The target is MarR, the multiple antibiotic resistance protein, from Caproiciproducens galactitolivorans. The site is a largely hydrophobic, mostly helical surface edged with charged residues, and the binder is an 81-residue miniprotein that lays two helices against it. All structures and binding outcomes here are computed; none is measured in a laboratory.

Target sequence: MDSANFNELIAALLSIVPQINETFLRPIEQKSLGNLTPTQVRAIRILESRELLSMTQLSTEMDISKQHMTKIINALVEKGYVERVEDKTNRRLVLIQLTKFGRVQIQKSTQQAVELLRLQFKQISEEDKAALIEATQTIKSIVKKIMPGKGQTRNTEPRVEAKI

Starting binder: MSDEEEEEEEIQEIVKNRKQWQYIKEQIEELMEPAEKIIEEENDDDDDDDDIEDLEFVKVILELFVLIFDILEVLIEIKLN

Folding the sequences together gives this model.
């Protein structure tokens, strides 16, 4: 409640974030898509999520100049990961999307990443695994209290009846 | 340097790095669905029940990481406002 405890909690959580990235995520990225630079990987992950973006949208999302983004996209096109597409309603607008090859490589990379995590976490002792499971449940219950709508929802969301 | 100046510099560092944290959180979230898919595929292999338990633990840890980011985002929003 007081300011000192609040700042201590923020500092503690901030110290964990780089450890998660350096210990778990960065090594996996290097083994999964090692022929791409970290910036190139970030670009294709954004395109995987968003499907179709202009150069302006990509450069804004990545906080990179449009000139730098053009170099990244050119490299990804040369490697066969992405392609340029004209917008059918505005032929002057060039959009970027993943190729089929790019999507397959990302899917393979994601599966490899999960397997690497499994092997890495297998080194954790059974005592520590039990402690981490319990801590996760405790944190999950706390998040439910302070952030209504995070955590479990009722079964009010039907299965997506998406159009085809 | 006063305590208030040091705290303000901490806040500016937090704001500067916020896009990187959001990217890291998204990477973690993107691993959850593939982990579930691999578990479904592994159920055909009776010899590897330990592998399924290991993958379930991966899901627990990924969820823990997301929860840490959720709490951090709330605390930062309070501090910035």
């Amino acid at each position: 409640m007081d300011s000192a405890n609040f700042n201590e909690l923020i500092a503690a959580l901030l110290s964990i974030v780089p450890q998660i990235n350096e210990t778990f995520l960065r090594p996996i990225e290097q083994k999964s898509l090692g022929n791409l630079t970290p910036t190139q990987v970030r670009a294709i992950r954004i395109l995987e999520s968003r499907e179709l973006l202009s150069m302006t949208q990509l450069s804004t999302e990545m906080d990179i100049s449009k000139q730098h983004m053009t170099k990244i996209i050119n490299a990804l096109v040369e490697k066969g990961y992405v392609e340029r597409v004209e917008d059918k309603t505005n032929r002057r607008l060039v959009l970027i999307q993943l190729t089929k090859f790019g999507r397959v490589q990302i899917q393979k990379s994601t599966q490899q990443a999960v397997e690497l995590l499994r092997l890495q976490f297998k080194q954790i002792s059974e005592e520590d695994k039990a402690a981490l499971i319990e801590a996760t449940q405790t944190i999950k219950s706390i998040v439910k209290k302070i952030m209504p709508g995070k955590g479990q929802t009722r079964n009010t969301e039907p299965r997506v009846e998406a159009k085809i | 340097m006063s305590d208030e100046e040091e705290e303000e510099e901490e806040i500016q560092e937090i704001v500067k790095n916020r896009k990187q944290w959001q990217y890291i959180k998204e990477q973690i979230e993107e691993l959850m669905e593939p982990a579930e898919k691999i578990i479904e595929e592994e159920n055909d292999d009776d010899d590897d029940d330990d592998d399924i338990e290991d993958l379930e633990f991966v899901k627990v840890i990924l969820e823990l990481f997301v929860l840490i980011f959720d709490i951090l985002e709330v605390l930062i929003e309070i501090k910035l406002n």

Each round mutates the baseline, the best design so far. Mutations carry forward only when predicted binding improves.

Round 1. Claim: the E7D, I61F variant binds better than the baseline. Agree or disagree?

Result: Disagree; it is predicted to bind worse. Binder position 7 only grazes the target either way. In helix 2, I61 rests against target F121 and L132, whereas phenylalanine keeps F121, reaches F24 and loses L132. The ring may be too bulky here, though it is not tested alone.

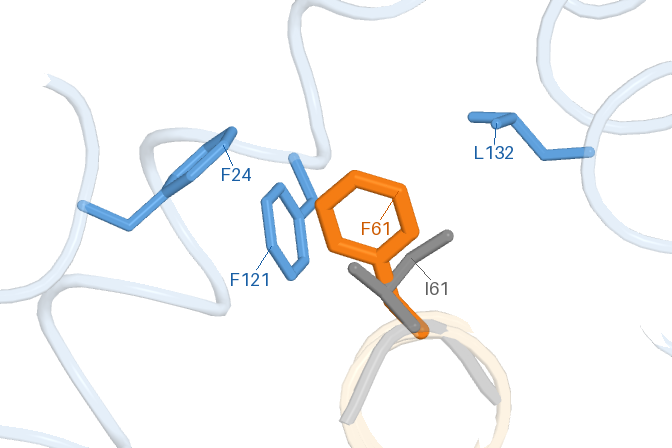
I61F beside target F24, F121 and L132, with the old side chain gray, the new one orange and target residues blue. Only one of the repeated predictions is pictured each time, with dashes for its possible hydrogen bonds; the text counts only contacts that most of the models share.

Round 2. Following L31E, F57Y and L72A, how does the binder compare with the baseline?

Result: Predicted binding is far worse, and no reliable bound structure emerges. In the baseline, L31 lies on target T110 and V114, F57 nestles among target F121, I124, K129, L132 and I133, and L72 covers target L13 and L14. Adding a charge, adding a hydroxyl and shortening a side chain could each disrupt these hydrophobic contacts.

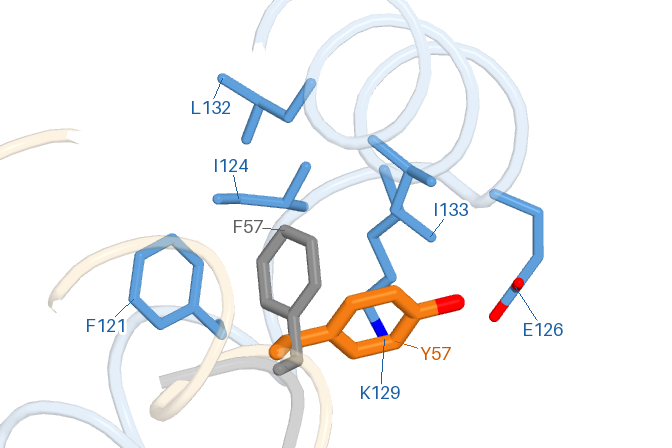
F57Y with target F121, I124, K129, L132 and I133.

Round 3. Would I regret ordering E7K with Y23W, binding-wise?

Result: Not really; predicted binding is about the same. K7 makes no lasting contact, and W23 leans on target R42 just as tyrosine does. Either ring can lie against an arginine, so the larger one seems to add little.

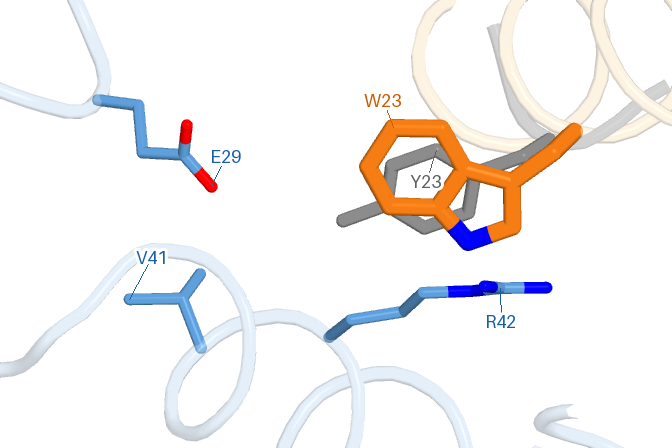
Y23W with target E29, V41 and R42.

Round 4. Do E10L, Q27W and L55Y leave binding unchanged?

Result: No, predicted binding goes up, and this becomes the baseline. In helix 1, E10 has no stable contact, but leucine reaches target N7, I10 and A11. Q27 merely brushes target E29, while tryptophan spreads across L25, E29 and R45. In helix 2, Y55 keeps leucine's contact with target R118, adds V114, and hydrogen-bonds to E115 and R118.

Broader coverage plausibly outweighs the loss of binder D54's salt bridge to target K129, but no single mutation can take the credit.

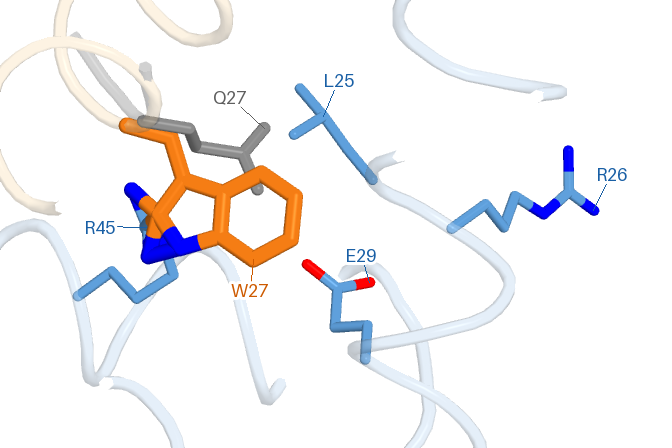
Q27W with target L25, R26, E29 and R45.

Round 5. Claim: D54Q, Y55R and F57W together improve on the baseline. Agree or disagree?

Result: Disagree; the model has it binding worse. Neutral Q54 gives up the salt bridges to target R118 and K122. R55 loses tyrosine's hydrogen bonds and puts a positive charge beside target R118. W57 keeps target K129 and I133 but loses F121, I124 and L132. Both charge mismatch and poor fit are plausible causes.

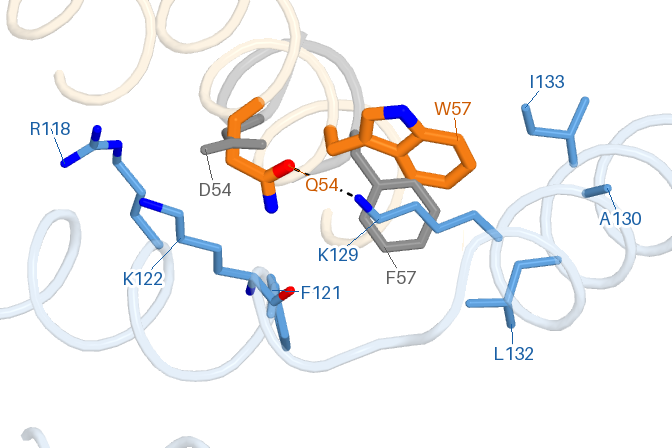
F57W and D54Q with target R118, F121, K122, K129, L132 and I133.

Round 6. With L10Q and V74I, how does binding compare with the baseline?

Result: It is predicted to be comparable. Q10 only skims target I10 and L14, giving up leucine's closer fit, while I74 meets target M147 as valine does. This suggests that binder L10 is not essential.

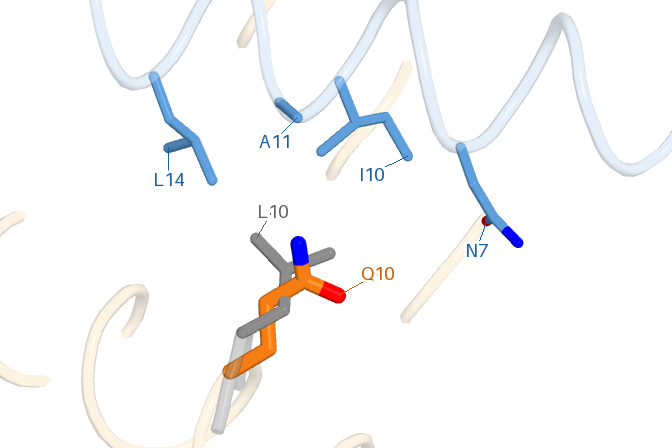
L10Q with target N7, I10, A11 and L14.

Round 7. Is the E7G, L62I, E63Y variant an order I'd regret?

Result: Not really; computed binding is essentially unchanged. Binder positions 7 and 62 stay at the fringe. Y63 trades a faint contact with target K140 for packing against T136 and V160. Meanwhile, binder V58 loses target F121 and binder L72 loses target L13, so gains and losses may cancel.

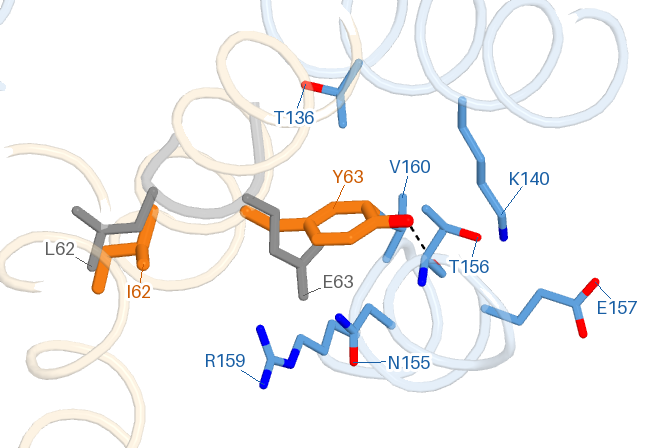
E63Y and L62I, with target T136, K140 and V160 among the residues drawn.

Round 8. Does binding stay the same with L67N and F69Y?

Result: Yes, the prediction is about level. N67 touches the same target residues as leucine, I139, K140 and V143, and Y69 stays on target V17. Position 67 may accept a polar group because it borders a lysine as well as hydrophobic residues.

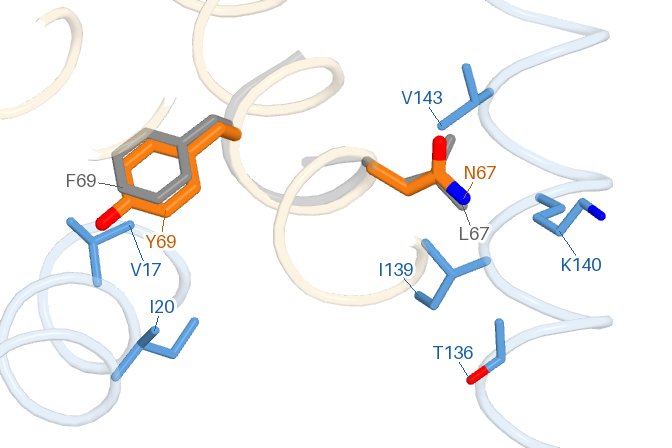
L67N and F69Y with target V17, I139, K140 and V143.

Round 9. Claim: E13K, D70L and I71L make a better binder than the baseline. Agree or disagree?

Result: Disagree; the two are predicted to be about equal. Binder position 13 grazes target L14 with either charge. L70 gains only a glancing contact with target V143, while L71 keeps target L13 but loses V143. The added leucine at 70 seems too peripheral to bury much surface.

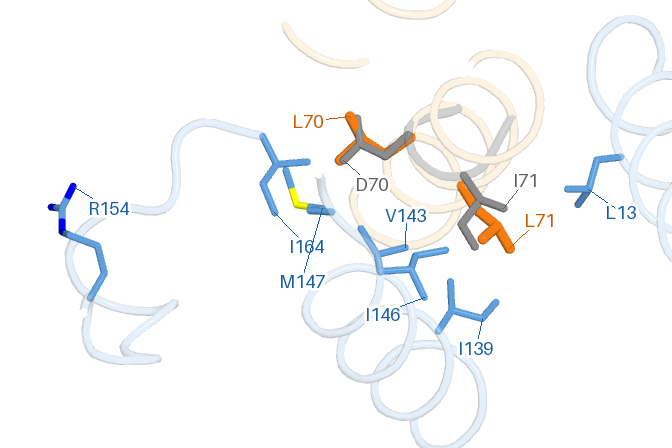
I71L and D70L with target L13, I139, V143 and M147.

Round 10. After E30I and D54E, where does the binder stand against the baseline?

Result: It binds comparably in the model. I30 loses the salt bridge to target R45, but escapes the like charge of target E48 and meets P38 and V41, possibly an even trade. E54 still pairs with target R118, though it now touches K122 without a salt bridge.

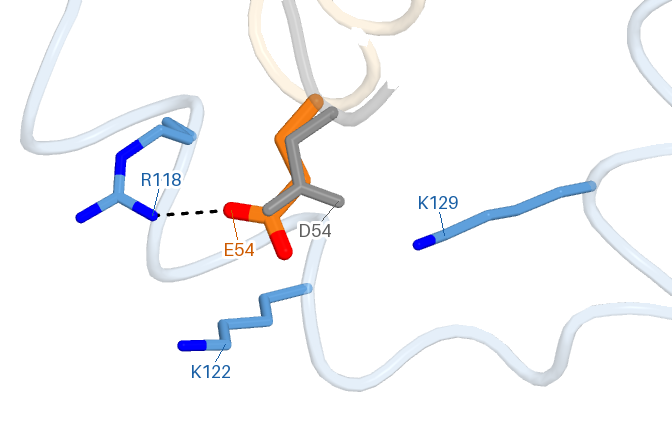
D54E with target R118, K122 and K129.

Round 11. Would I regret ordering Y55I with L67D?

Result: Not really; expected binding is much the same. I55 keeps the packing on target V114 and R118 without tyrosine's hydrogen bonds, suggesting those are dispensable. D67 stays against target I139 and V143 and loses K140. The contacts do not explain why a charge is tolerated there.

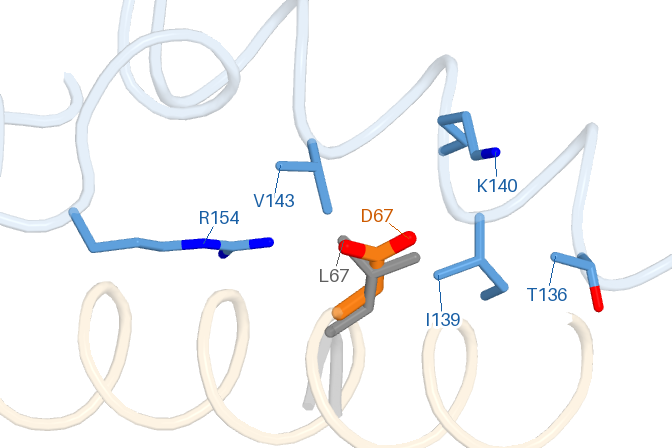
L67D with target T136, I139, K140 and V143.

Round 12. Do F57L and I71M leave binding unchanged?

Result: Yes, as far as the prediction can tell. The smaller L57 retains target F121 and K129 but lets go of I124, L132 and I133. Flexible M71 keeps target L13 and V143 and adds I139 and I142. Leucine may be adequate at 57, or methionine may be making up for it.

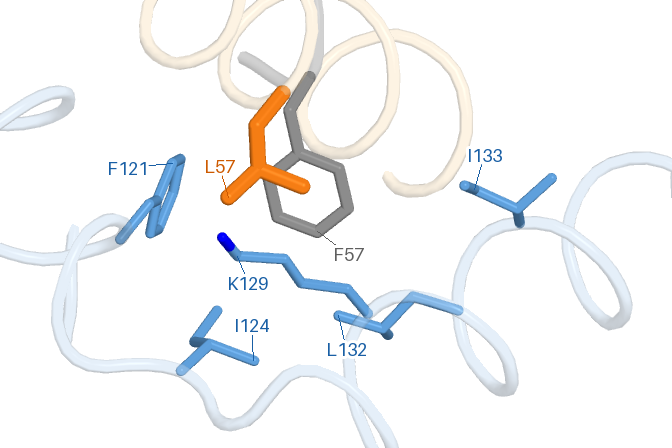
F57L with target F121, I124, K129, L132 and I133.

Round 13. Claim: the W27V, F69Y variant outbinds the baseline. Agree or disagree?

Result: Disagree; predicted binding is about equal. Valine abandons tryptophan's spread over target L25, E29 and R45, only just reaching R45. Y69 keeps target V17 and adds I20, and binder D3 and E7 gain hydrogen bonds to target N7 and S3, respectively. These may compensate, leaving the value of W27 uncertain.

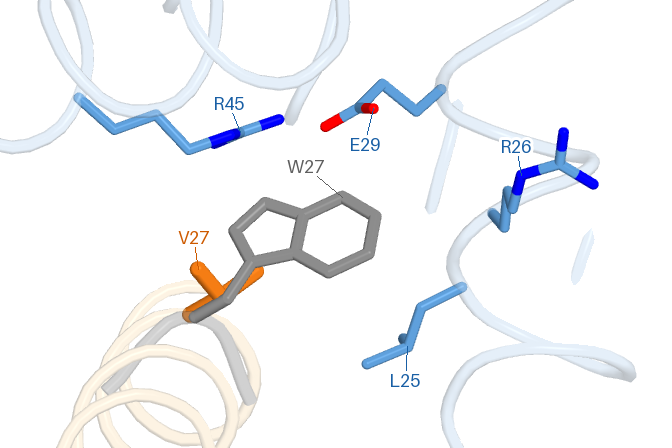
W27V with target L25, R26, E29 and R45.

Round 14. Following F57Y and L72R, how does the binder compare with the baseline?

Result: It is predicted to bind worse. Y57 keeps target K129 and I133 and reaches A162, but leaves F121, I124 and L132, as tryptophan does in round 5. R72 loses target L14 and brings a charge up against L13. Both mutations plausibly put polar groups where hydrophobic ones fit better, and their effects cannot be separated.

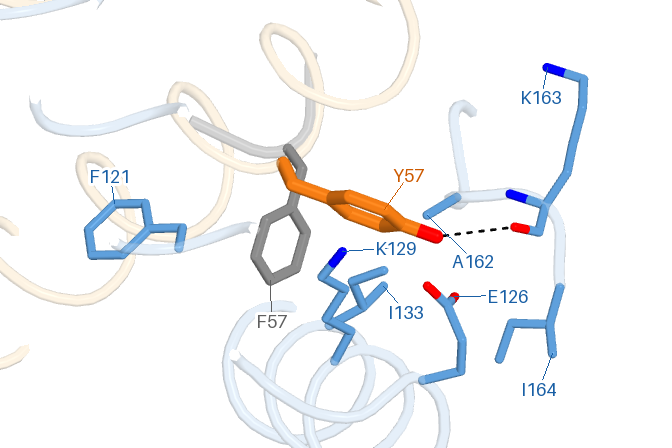
F57Y with target F121, K129, I133 and A162.

Round 15. Is P34Q with K79Y something I'd regret ordering?

Result: No, predicted binding improves, and this becomes the baseline. P34 touches target T110, whereas glutamine extends to Q111 and V114 as well. Removing a proline may also steady helix 1. At the end of helix 2, Y79 replaces lysine's hydrogen bond to target N7 with packing, while keeping target F6 and I10, where a ring should suit better than a charge. Either mutation, or both, could drive the gain.

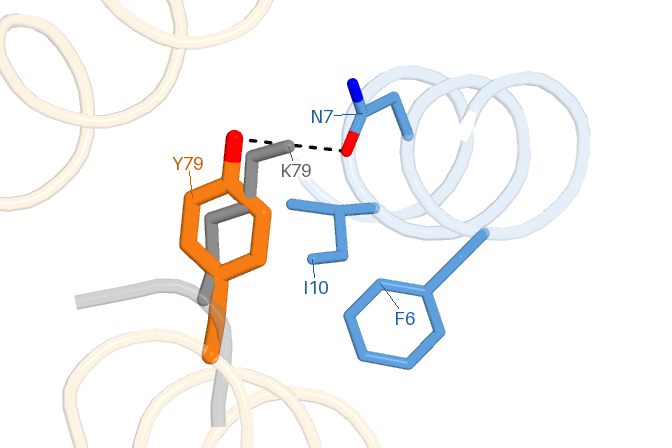
K79Y with target F6, N7 and I10.

Round 16. Is binding unchanged by Q20E and D54E?

Result: Yes, the computed outcome is about the same. Binder position 20 remains marginal, brushing target R42. E54 preserves aspartate's salt bridges to target R118 and K122, so either acid appears to serve.

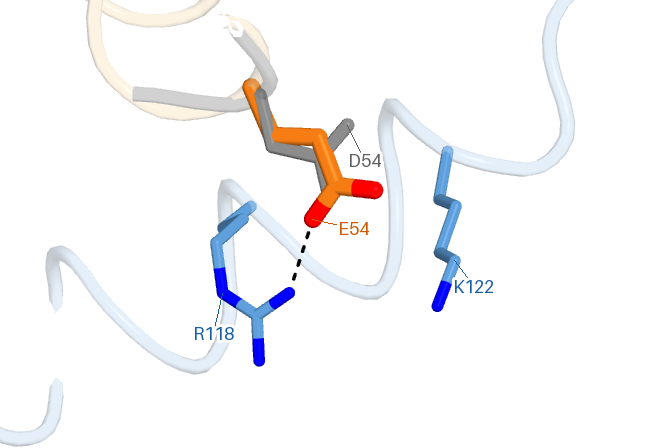
D54E with target R118 and K122.

Round 17. Claim: E33L, K59R and E77G give a better binder than the baseline. Agree or disagree?

Result: Disagree; they are predicted to be about equal. None of these binder positions holds a lasting contact with the target before or after, which probably explains the indifference.

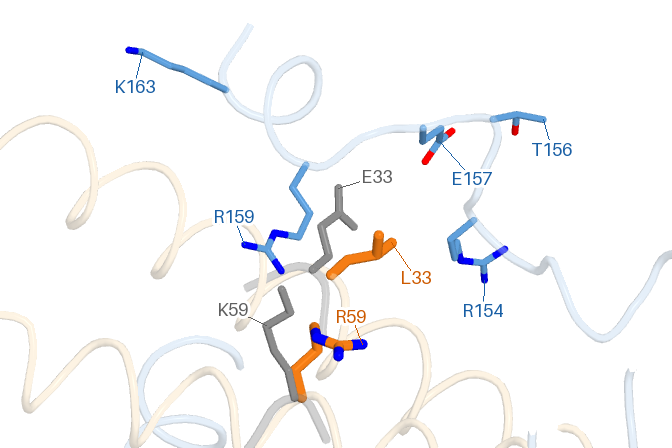
E33L and K59R with target R154, T156, E157, R159 and K163.

The best design comes from round 15 and carries E10L, Q27W, P34Q, L55Y and K79Y. It is predicted to bind better than the starting binder, with a confidently modelled interface.

Final binder: MSDEEEEEELIQEIVKNRKQWQYIKEWIEELMEQAEKIIEEENDDDDDDDDIEDYEFVKVILELFVLIFDILEVLIEIYLN

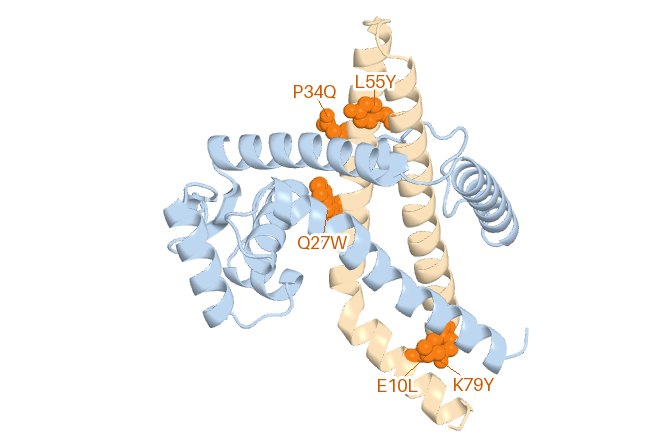
The final complex, with the target pale blue, the binder pale orange and side chains that differ from the start as orange spheres.

The predictions favor a hydrophobic stripe along binder helix 2. F57 and I61 sit against target F121 and L132, F65 against target I20 and F24, and L72 and L75 against the target's N-terminal helix, though F65 and L75 are never varied. Keep phenylalanine, or perhaps leucine, at binder 57, isoleucine at 61 and leucine at 72. On helix 1, keep binder L31 against target V114.

Around that core, the predictions favor an acid at binder 54 facing target R118 and K122, and an uncharged side chain that packs well at 55. The gains come with wider coverage at the edges, from binder L10, W27 and Y55 as one group and Q34 and Y79 as another, though no member of the first seems indispensable. Binder positions 7, 33, 59, 67 and 77 appear tolerant.

What to avoid is inferred from combined mutations: tyrosine or tryptophan at binder 57, phenylalanine at 61, alanine or arginine at 72, glutamate at 31, and a positive charge beside target R118.